An arginine on one helix of the target, the bacterial RNA polymerase subunit sigma-24, stood out at the binding site: it formed a salt bridge with a glutamate of the starting 71-residue minibinder while also lying against one of that binder's tyrosines. All structures and binding outcomes described here came from computation, not from measurement.

Target sequence: MSLDAGAIERLYRSHGHIVLRRARALLGSEEDAQEALQEVFASLLRAPHSLRNATSVVGWLYQSTTHFCLNQLRNRRTGARLLQSSVAPAPAPAHVAGRGGEVLAELRRVLSRLPADVAAATVYHHLDGMTHAEVAGLLGCSRRKVGYLLERAQRSLALLEQSA

Starting binder sequence: MFRFEVSPGNGEEVLEEIYDMVKDYRERIRAKRREVAETGDDDDKAELARLLRVYLDLLIEYARVYEIVNA

Predicted structure:
């Protein structure tokens, strides 16, 4: 066992804020961000050797958090789509807290409608500052494919016409 | 072009500027979509695509600066 409970607790204390900051930006609520924090560290408990293969602890935490958050956004969109087909469509959020909440909510809607690899490439490149080569290594594809994924994100902006 | 320099003292002002640009592009996109629906003109479609690319860049830049400000 490469990590014990003490090592995981120290990592939580020293790096938990990184997970919370990313999760708040991507998910938009403290409750959901806390859930992401719990799940990211629970996954370390289930597979502590995951850090041995990582290039850095910070990198692993950002990638794990991003993966969890993007899955959550897609799950929310899938659920909302089912509700719209069964009940009256939910309106756009009317109570966006301040200007920041509105913009981030719009970004969340865009990301939730993108294919998983497109959304991931967008976040890794633009928010994490990863090069195309680094994103390619993480996603298991070519650098040319990363360029294509980033371009596709921009072309998929038809979803923006639904924001009002 | 949309990489804003952020310092400890200007982060909220940067967010406000990006927000104003987001609002402006949202209105321009709405107007251009109406024109495309009416005309189907290739020049209108190309301009709409350009506006949408800038808009995505602004949303992402907002999120980047937001993380810096709220670090």
């Amino acid at each position: 066992m490469s990590l014990d409970a003490g090592a995981i607790e120290r990592l939580y204390r020293s790096h938990g804020h990184i997970v919370l900051r990313r999760a708040r930006a991507l998910l938009g609520s403290e409750e959901d961000a806390q859930e992401a924090l719990q799940e990211v560290f629970a996954s370390l408990l289930r597979a502590p050797h995951s850090l041995r293969n990582a290039t850095s602890v910070v990198g692993w935490l950002y990638q794990s958090t991003t993966h969890f958050c993007l899955n959550q956004l897609r799950n929310r969109r899938t659920g909302a789509r089912l509700l719209q087909s069964s009940v009256a469509p939910a309106p756009a959020p009317a109570h966006v807290a301040g200007r920041g909440g509105e913009v981030l909510a719009e970004l969340r809607r865009v990301l939730s409608r993108l294919p998983a690899d497109v959304a991931a490439a967008t976040v890794y490149h633009h928010l994490d500052g990863m090069t195309h080569a680094e994103v390619a290594g993480l996603l298991g594809c070519s650098r040319r494919k990363v360029g294509y994924l980033l371009e596709r994100a921009q072309r998929s902006l038809a979803l923006l016409e639904q924001s009002a | 072009m949309f990489r804003f320099e952020v310092s400890p003292g200007n982060g909220e002002e940067v967010l406000e500027e990006i927000y104003d640009m987001v609002k402006d592009y949202r209105e321009r996109i709405r107007a251009k979509r109406r024109e495309v629906a009416e005309t189907g003109d290739d020049d209108d479609k190309a301009e709409l695509a350009r506006l949408l690319r800038v808009y995505l860049d602004l949303l992402i830049e907002y999120a980047r600066v937001y993380e810096i400000v709220n670090a």

The binder's first helix met this arginine, Arg99, along with target Glu102 and Val103. Its second helix ran from target Leu157, past Leu107, Leu127 and Leu104, to Arg21 and Arg22. Each variant was made from, and compared with, the best binder so far, termed the parent.

## Variant 1: position 67

With aspartate in place of Glu67, late in the second helix, the binder was predicted to bind more weakly. Glutamate had rested against target Arg21 and paired with Arg22, whereas the shorter aspartate paired with Arg21. Although binder Met1 gained contact with target His125, the result suggested that reach mattered here as well as charge.

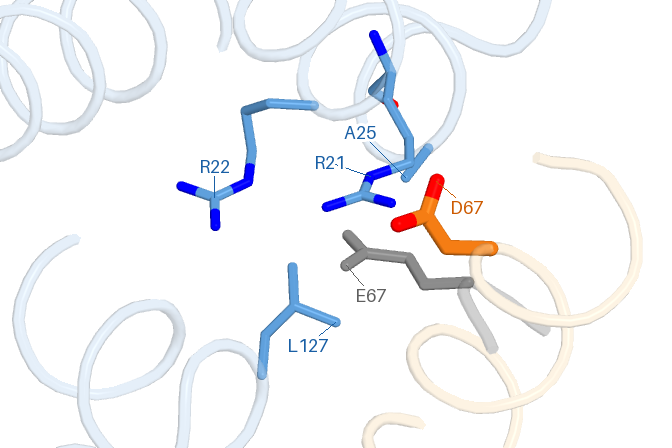
Aspartate (orange) in place of Glu67 (gray), with target Arg21, Arg22, Ala25 and Leu127 in blue. In every panel, a dashed line is a polar contact in that particular model; a bond that most other predictions lack is treated as absent in the text.

## Variant 2: positions 57 and 63

Glutamate in place of Asp57 and lysine in place of Ala63 reduced predicted binding. In the parent's second helix, Asp57 had no stable target contact, and Ala63 grazed target Leu104, Leu107 and Leu127. The variant could not be placed reliably on the target. A long, charged lysine among leucines was a plausible cause, but was not tested alone.

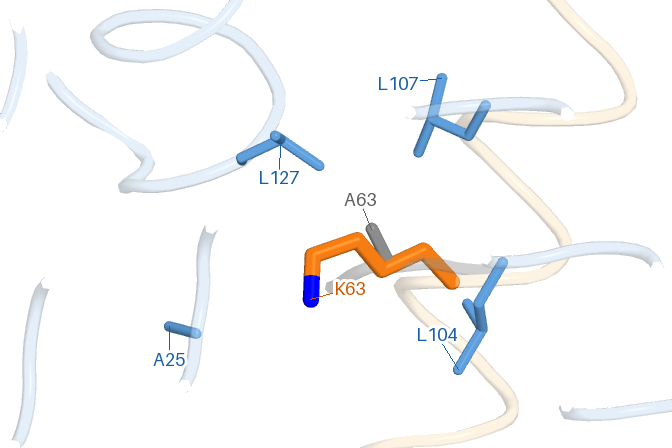
Lysine in place of Ala63, with target Ala25, Leu104, Leu107 and Leu127.

## Variant 3: position 19

Methionine in place of Tyr19, in the first helix, left predicted binding essentially unchanged, and the parent was retained. Methionine preserved tyrosine's packing against target Arg99 and Val103 but lost its contact and hydrogen bond with Glu102. Binder Tyr62 also lost its hydrogen bond to the backbone of target Gly100, so neither bond appeared essential.

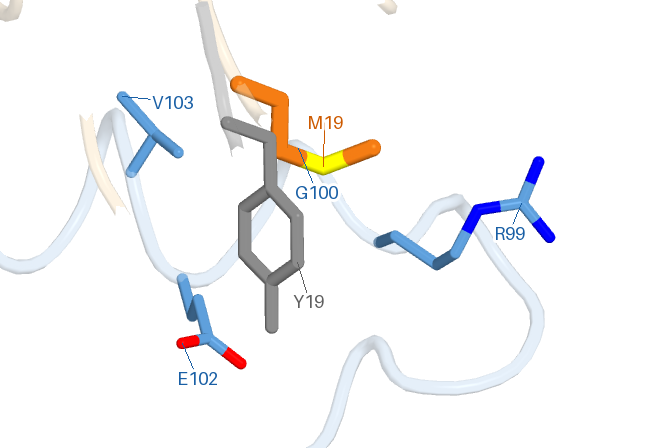
Methionine in place of Tyr19, with target Arg99, Gly100, Glu102 and Val103.

## Variant 4: position 52

Predicted affinity stayed about level with phenylalanine in place of Leu52, and the mutation was not kept. Leucine had touched target Leu157 from the second helix, and the larger ring also reached Val110 and Ala158. Binder Met1 gained target His125, but binder Leu56 and Tyr62 lost their packing against target Leu157 and Leu104, respectively, perhaps cancelling the gains.

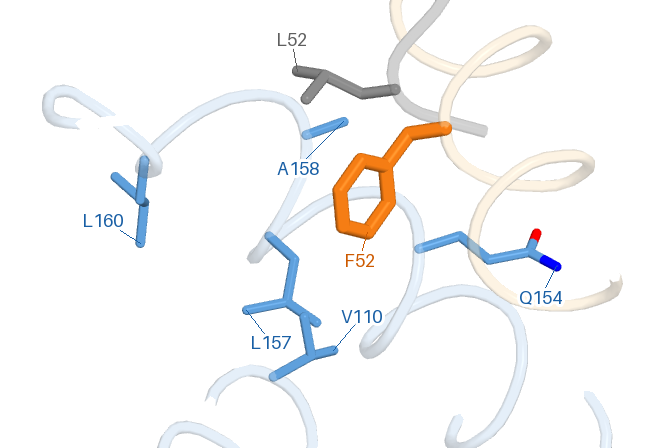
Phenylalanine in place of Leu52, near target Val110, Leu157 and Ala158.

## Variant 5: positions 19 and 64

Glutamine in place of Tyr19, combined with valine in place of Arg64, was expected to hurt binding. The tyrosine had covered target Arg99, Glu102 and Val103, while the arginine, in the second helix, lay against target Leu127. Both smaller replacements may have given up packing, but no dependable model of the complex emerged to show this.

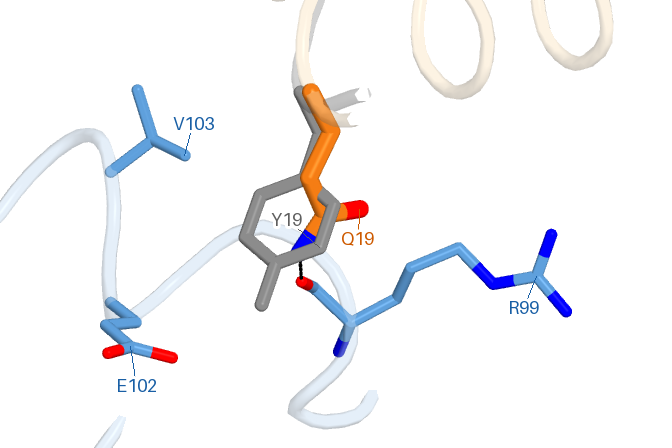
Glutamine in place of Tyr19, with target Arg99, Glu102 and Val103.

## Variant 6: positions 19 and 59

Predicted affinity decreased with phenylalanine in place of Tyr19 and valine in place of Leu59. The binder's placement was uncertain. Phenylalanine lacked tyrosine's hydroxyl for hydrogen bonding to target Glu102, and valine was shorter than the leucine that had met target Glu106 and Leu107 from the middle of the second helix. Because variant 3 had tolerated losing that bond, valine seemed the likelier cause.

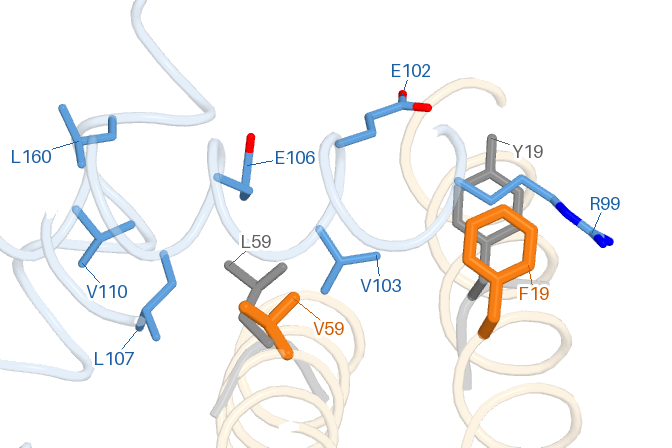
Phenylalanine in place of Tyr19 and valine in place of Leu59, near target Arg99, Glu102, Glu106 and Leu107.

## Variant 7: positions 16 and 62

A binder with lysine in place of Glu16 and glutamate in place of Tyr62 was predicted to bind far more weakly. Glu16, in the first helix, had paired with target Arg99, and Tyr62, in the second, had covered target Gly100, Val103 and Leu104. No trustworthy arrangement was obtained. Charge repulsion at the arginine and a carboxylate on a nonpolar patch could each have contributed.

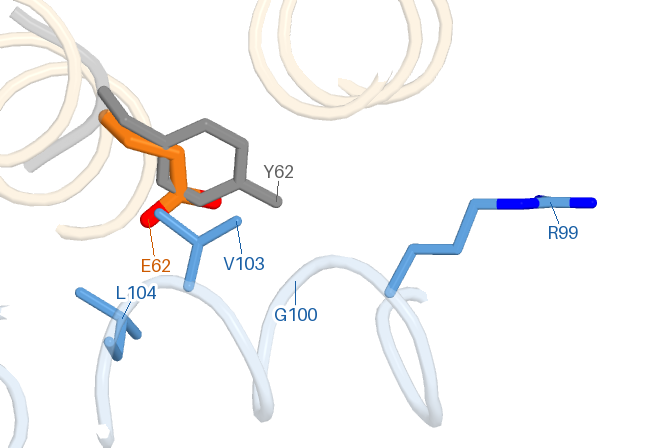
Glutamate in place of Tyr62, with target Arg99, Gly100, Val103 and Leu104.

## Variant 8: positions 62 and 67

The modelled interface deteriorated with phenylalanine in place of Tyr62 and aspartate in place of Glu67. The ring still touched target Gly100 and Val103 but lost Leu104 and the backbone hydrogen bond. Aspartate again paired with target Arg21 instead of Arg22, and binder Ala71 lost contact with that same Arg21. Since aspartate had been unfavorable alone, phenylalanine's share remained unknown.

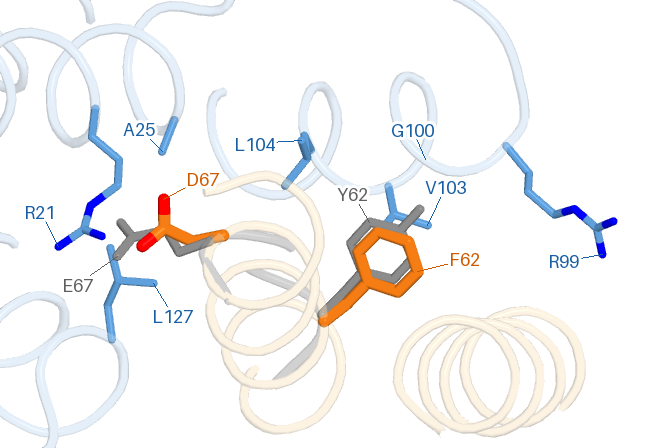
Phenylalanine in place of Tyr62 and aspartate in place of Glu67, near target Arg21, Gly100, Val103 and Leu104.

## Variant 9: position 67

Glutamine in place of Glu67 reduced predicted binding. The neutral amide settled against target Ala25, without the salt bridge to Arg22, and neither it nor binder Ala71 stayed against target Arg21. Together with variant 1, this implied that the position needed both glutamate's charge and its length.

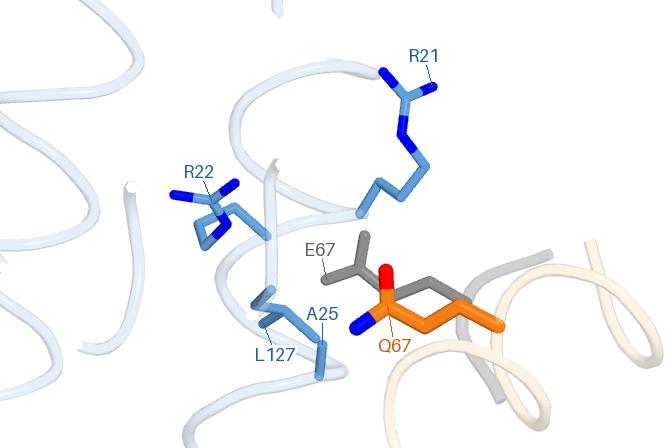
Glutamine in place of Glu67, with target Arg21, Arg22, Ala25 and Leu127.

## Variant 10: position 59

Lysine in place of Leu59 was expected to hurt binding. Leucine had fitted against target Glu106 and Leu107, whereas the variant had no well-defined position on the target. Despite the nearby glutamate as a possible partner for lysine, the site seemed to prefer nonpolar packing.

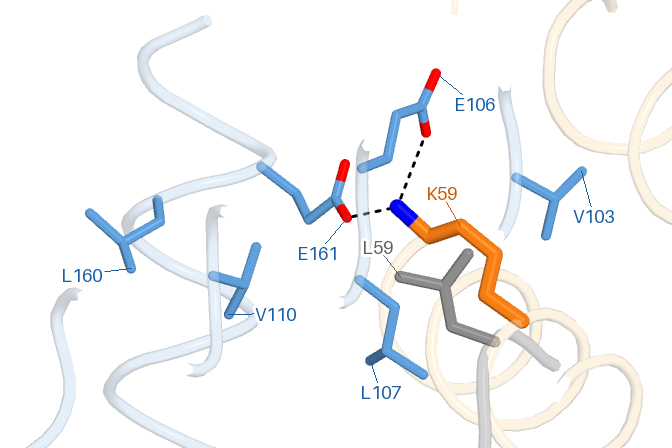
Lysine in place of Leu59, near target Val103, Glu106, Leu107 and Val110.

## Variant 11: positions 53 and 67

With tryptophan in place of Arg53 and lysine in place of Glu67, predicted affinity decreased sharply. Arg53, in the second helix, had leaned on target Gln154, and Glu67 had paired with target Arg22. The new contacts could not be established. Lysine was probably repelled by target Arg21 and Arg22, although the bulky tryptophan may have added to the loss.

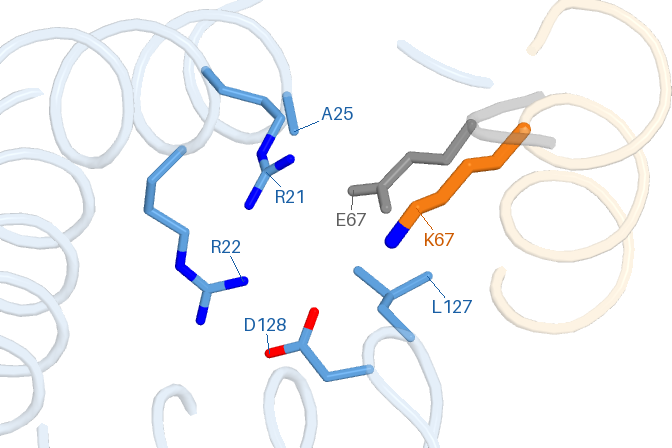
Lysine in place of Glu67, near target Arg21, Arg22 and Asp128.

## Variant 12: positions 52 and 55

Arginine in place of Leu52 and methionine in place of Tyr55 left predicted binding about the same, so neither was carried forward. Arginine kept target Leu157, added Ala158 and formed a salt bridge with Glu161, while binder Arg26 gained one with target Glu106. Methionine only brushed that glutamate, where tyrosine had packed against it and target Leu160. The new ion pairs may have offset the lost packing.

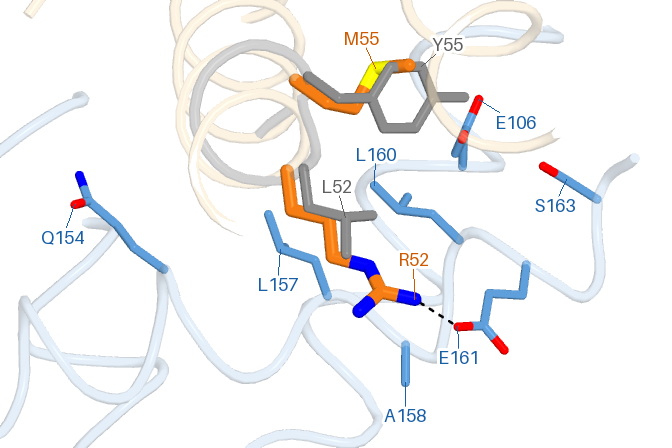
Arginine in place of Leu52 and methionine in place of Tyr55, near target Glu106, Leu157, Leu160 and Glu161.

## Variant 13: position 19

With isoleucine in place of Tyr19, the binder was predicted to bind more tightly, and it became the parent. Isoleucine lay against target Arg99 and Gly100, giving up Glu102 and Val103. Binder Asp20 gained a salt bridge with target Arg99, although binder Lys23 brought a like charge close to it and binder Tyr62 lost its backbone hydrogen bond. A better fit around the arginine was possible, but these mixed changes did not fully explain the gain.

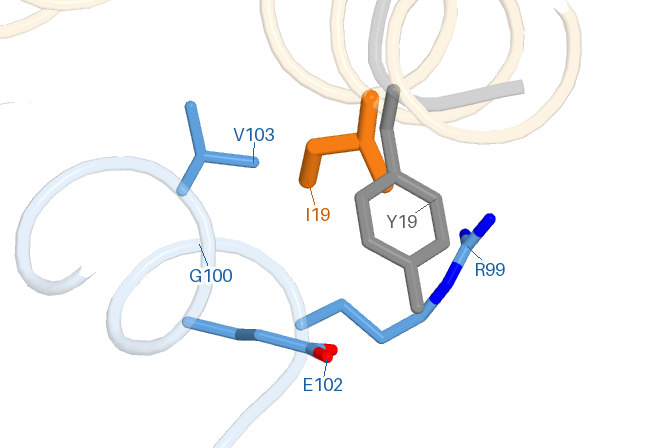
Isoleucine in place of Tyr19, with target Arg99, Gly100, Glu102 and Val103.

## Variant 14: positions 19 and 60

Alanine in place of Ile19 and leucine in place of Ile60 greatly increased predicted affinity, and both entered the new parent. Alanine touched only target Arg99. In the second helix, leucine kept isoleucine's contacts with target Thr122 and His126 and added Leu107 and Leu127. Binder Ala63 took over from Arg64 against target Leu127, and binder Glu16 lost its salt bridge to target Arg99. Leucine's different branching may have filled the nonpolar patch better, but neither mutation was tested separately.

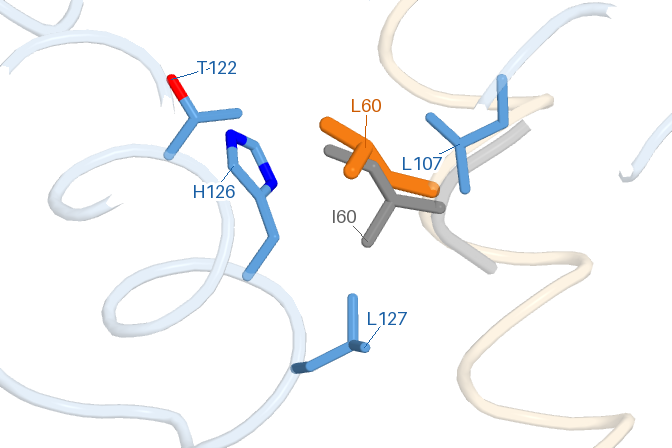
Leucine in place of Ile60, with target Leu107, Thr122, His126 and Leu127.

## Variant 15: positions 3 and 57

Predicted binding was effectively unchanged by lysine in place of Arg3 and glutamate in place of Asp57, and the parent was retained. Arg3, in the N-terminal loop, had donated a hydrogen bond to the backbone of target His126, whereas lysine made no lasting contact. Either acid only skimmed target His126, with glutamate also grazing Gln154. Both positions appeared peripheral, consistent with the lysine having caused the loss in variant 2.

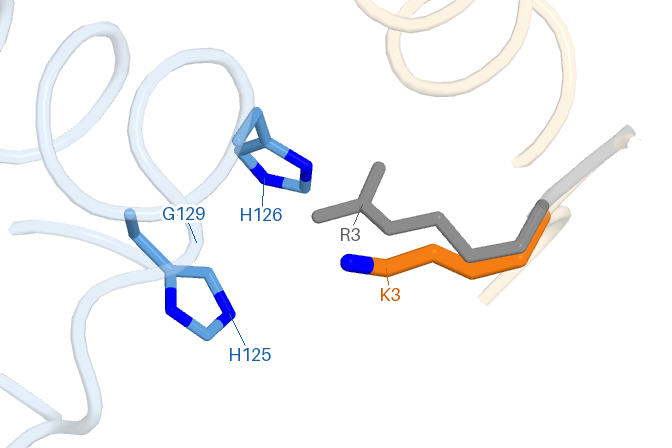
Lysine in place of Arg3, with target His125, His126 and Gly129.

## Variant 16: positions 59 and 71

With valine in place of both Leu59 and Ala71, the modelled interface deteriorated. Val59 still met target Glu106 and Leu107 and added Val103, while Val71, at the C-terminus, retained little of alanine's contact with target Arg21. The contacts offered no clear explanation. Valine's shorter reach and lower helix propensity at position 59 would fit both this result and variant 6, though neither isolated it.

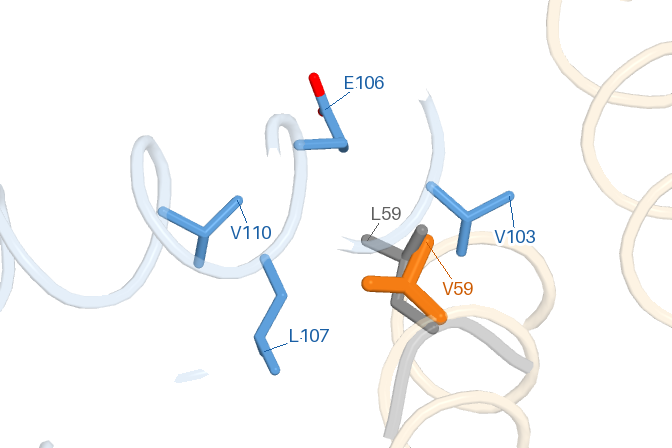
Valine in place of Leu59, with target Val103, Glu106, Leu107 and Val110.

## The resulting design and the target's preferences

Variant 14 was the best design overall and was predicted to bind far more tightly than the starting binder. It carried alanine in place of Tyr19 and leucine in place of Ile60, and its interface was modelled with confidence.

Final binder sequence: MFRFEVSPGNGEEVLEEIADMVKDYRERIRAKRREVAETGDDDDKAELARLLRVYLDLLLEYARVYEIVNA

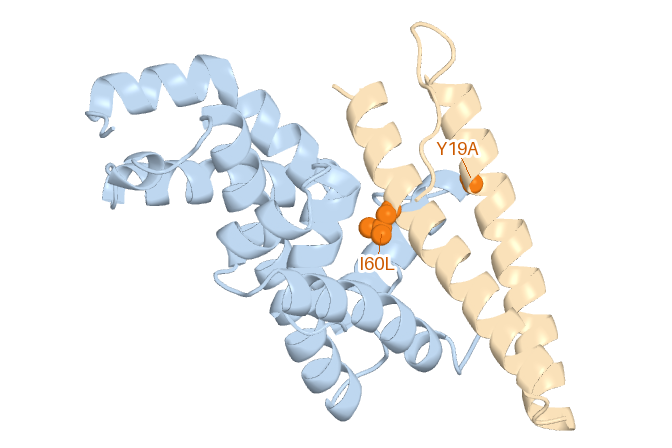
The final complex, with the target in pale blue, the binder in pale orange and the changed binder side chains, Ala19 and Leu60, as orange spheres.

The predictions favored a largely nonpolar face on the binder's second helix. At its center, Leu59 met target Glu106 and Leu107, Leu60 met target Leu107, Thr122, His126 and Leu127, and a small Ala63 sat against target Leu127. Binder Tyr62 and Tyr66 supplied aromatic cover for target Leu104, while binder Leu52 and Leu56 covered target Leu157, with position 52 tolerating larger side chains.

Around this core, the models favored glutamate at binder position 67, able to reach target Arg22, and a compact nonpolar residue at binder position 19, with neighboring Asp20 paired to target Arg99. They disfavored shortening or neutralizing binder Glu67 and placing lysine at position 59. On the less direct evidence of paired mutations, they also argued against valine at 59, glutamate at 62 and lysine at 63 or 67. Overall, they favored close nonpolar packing at the center of the site, flanked by acids long enough to reach the target's arginines.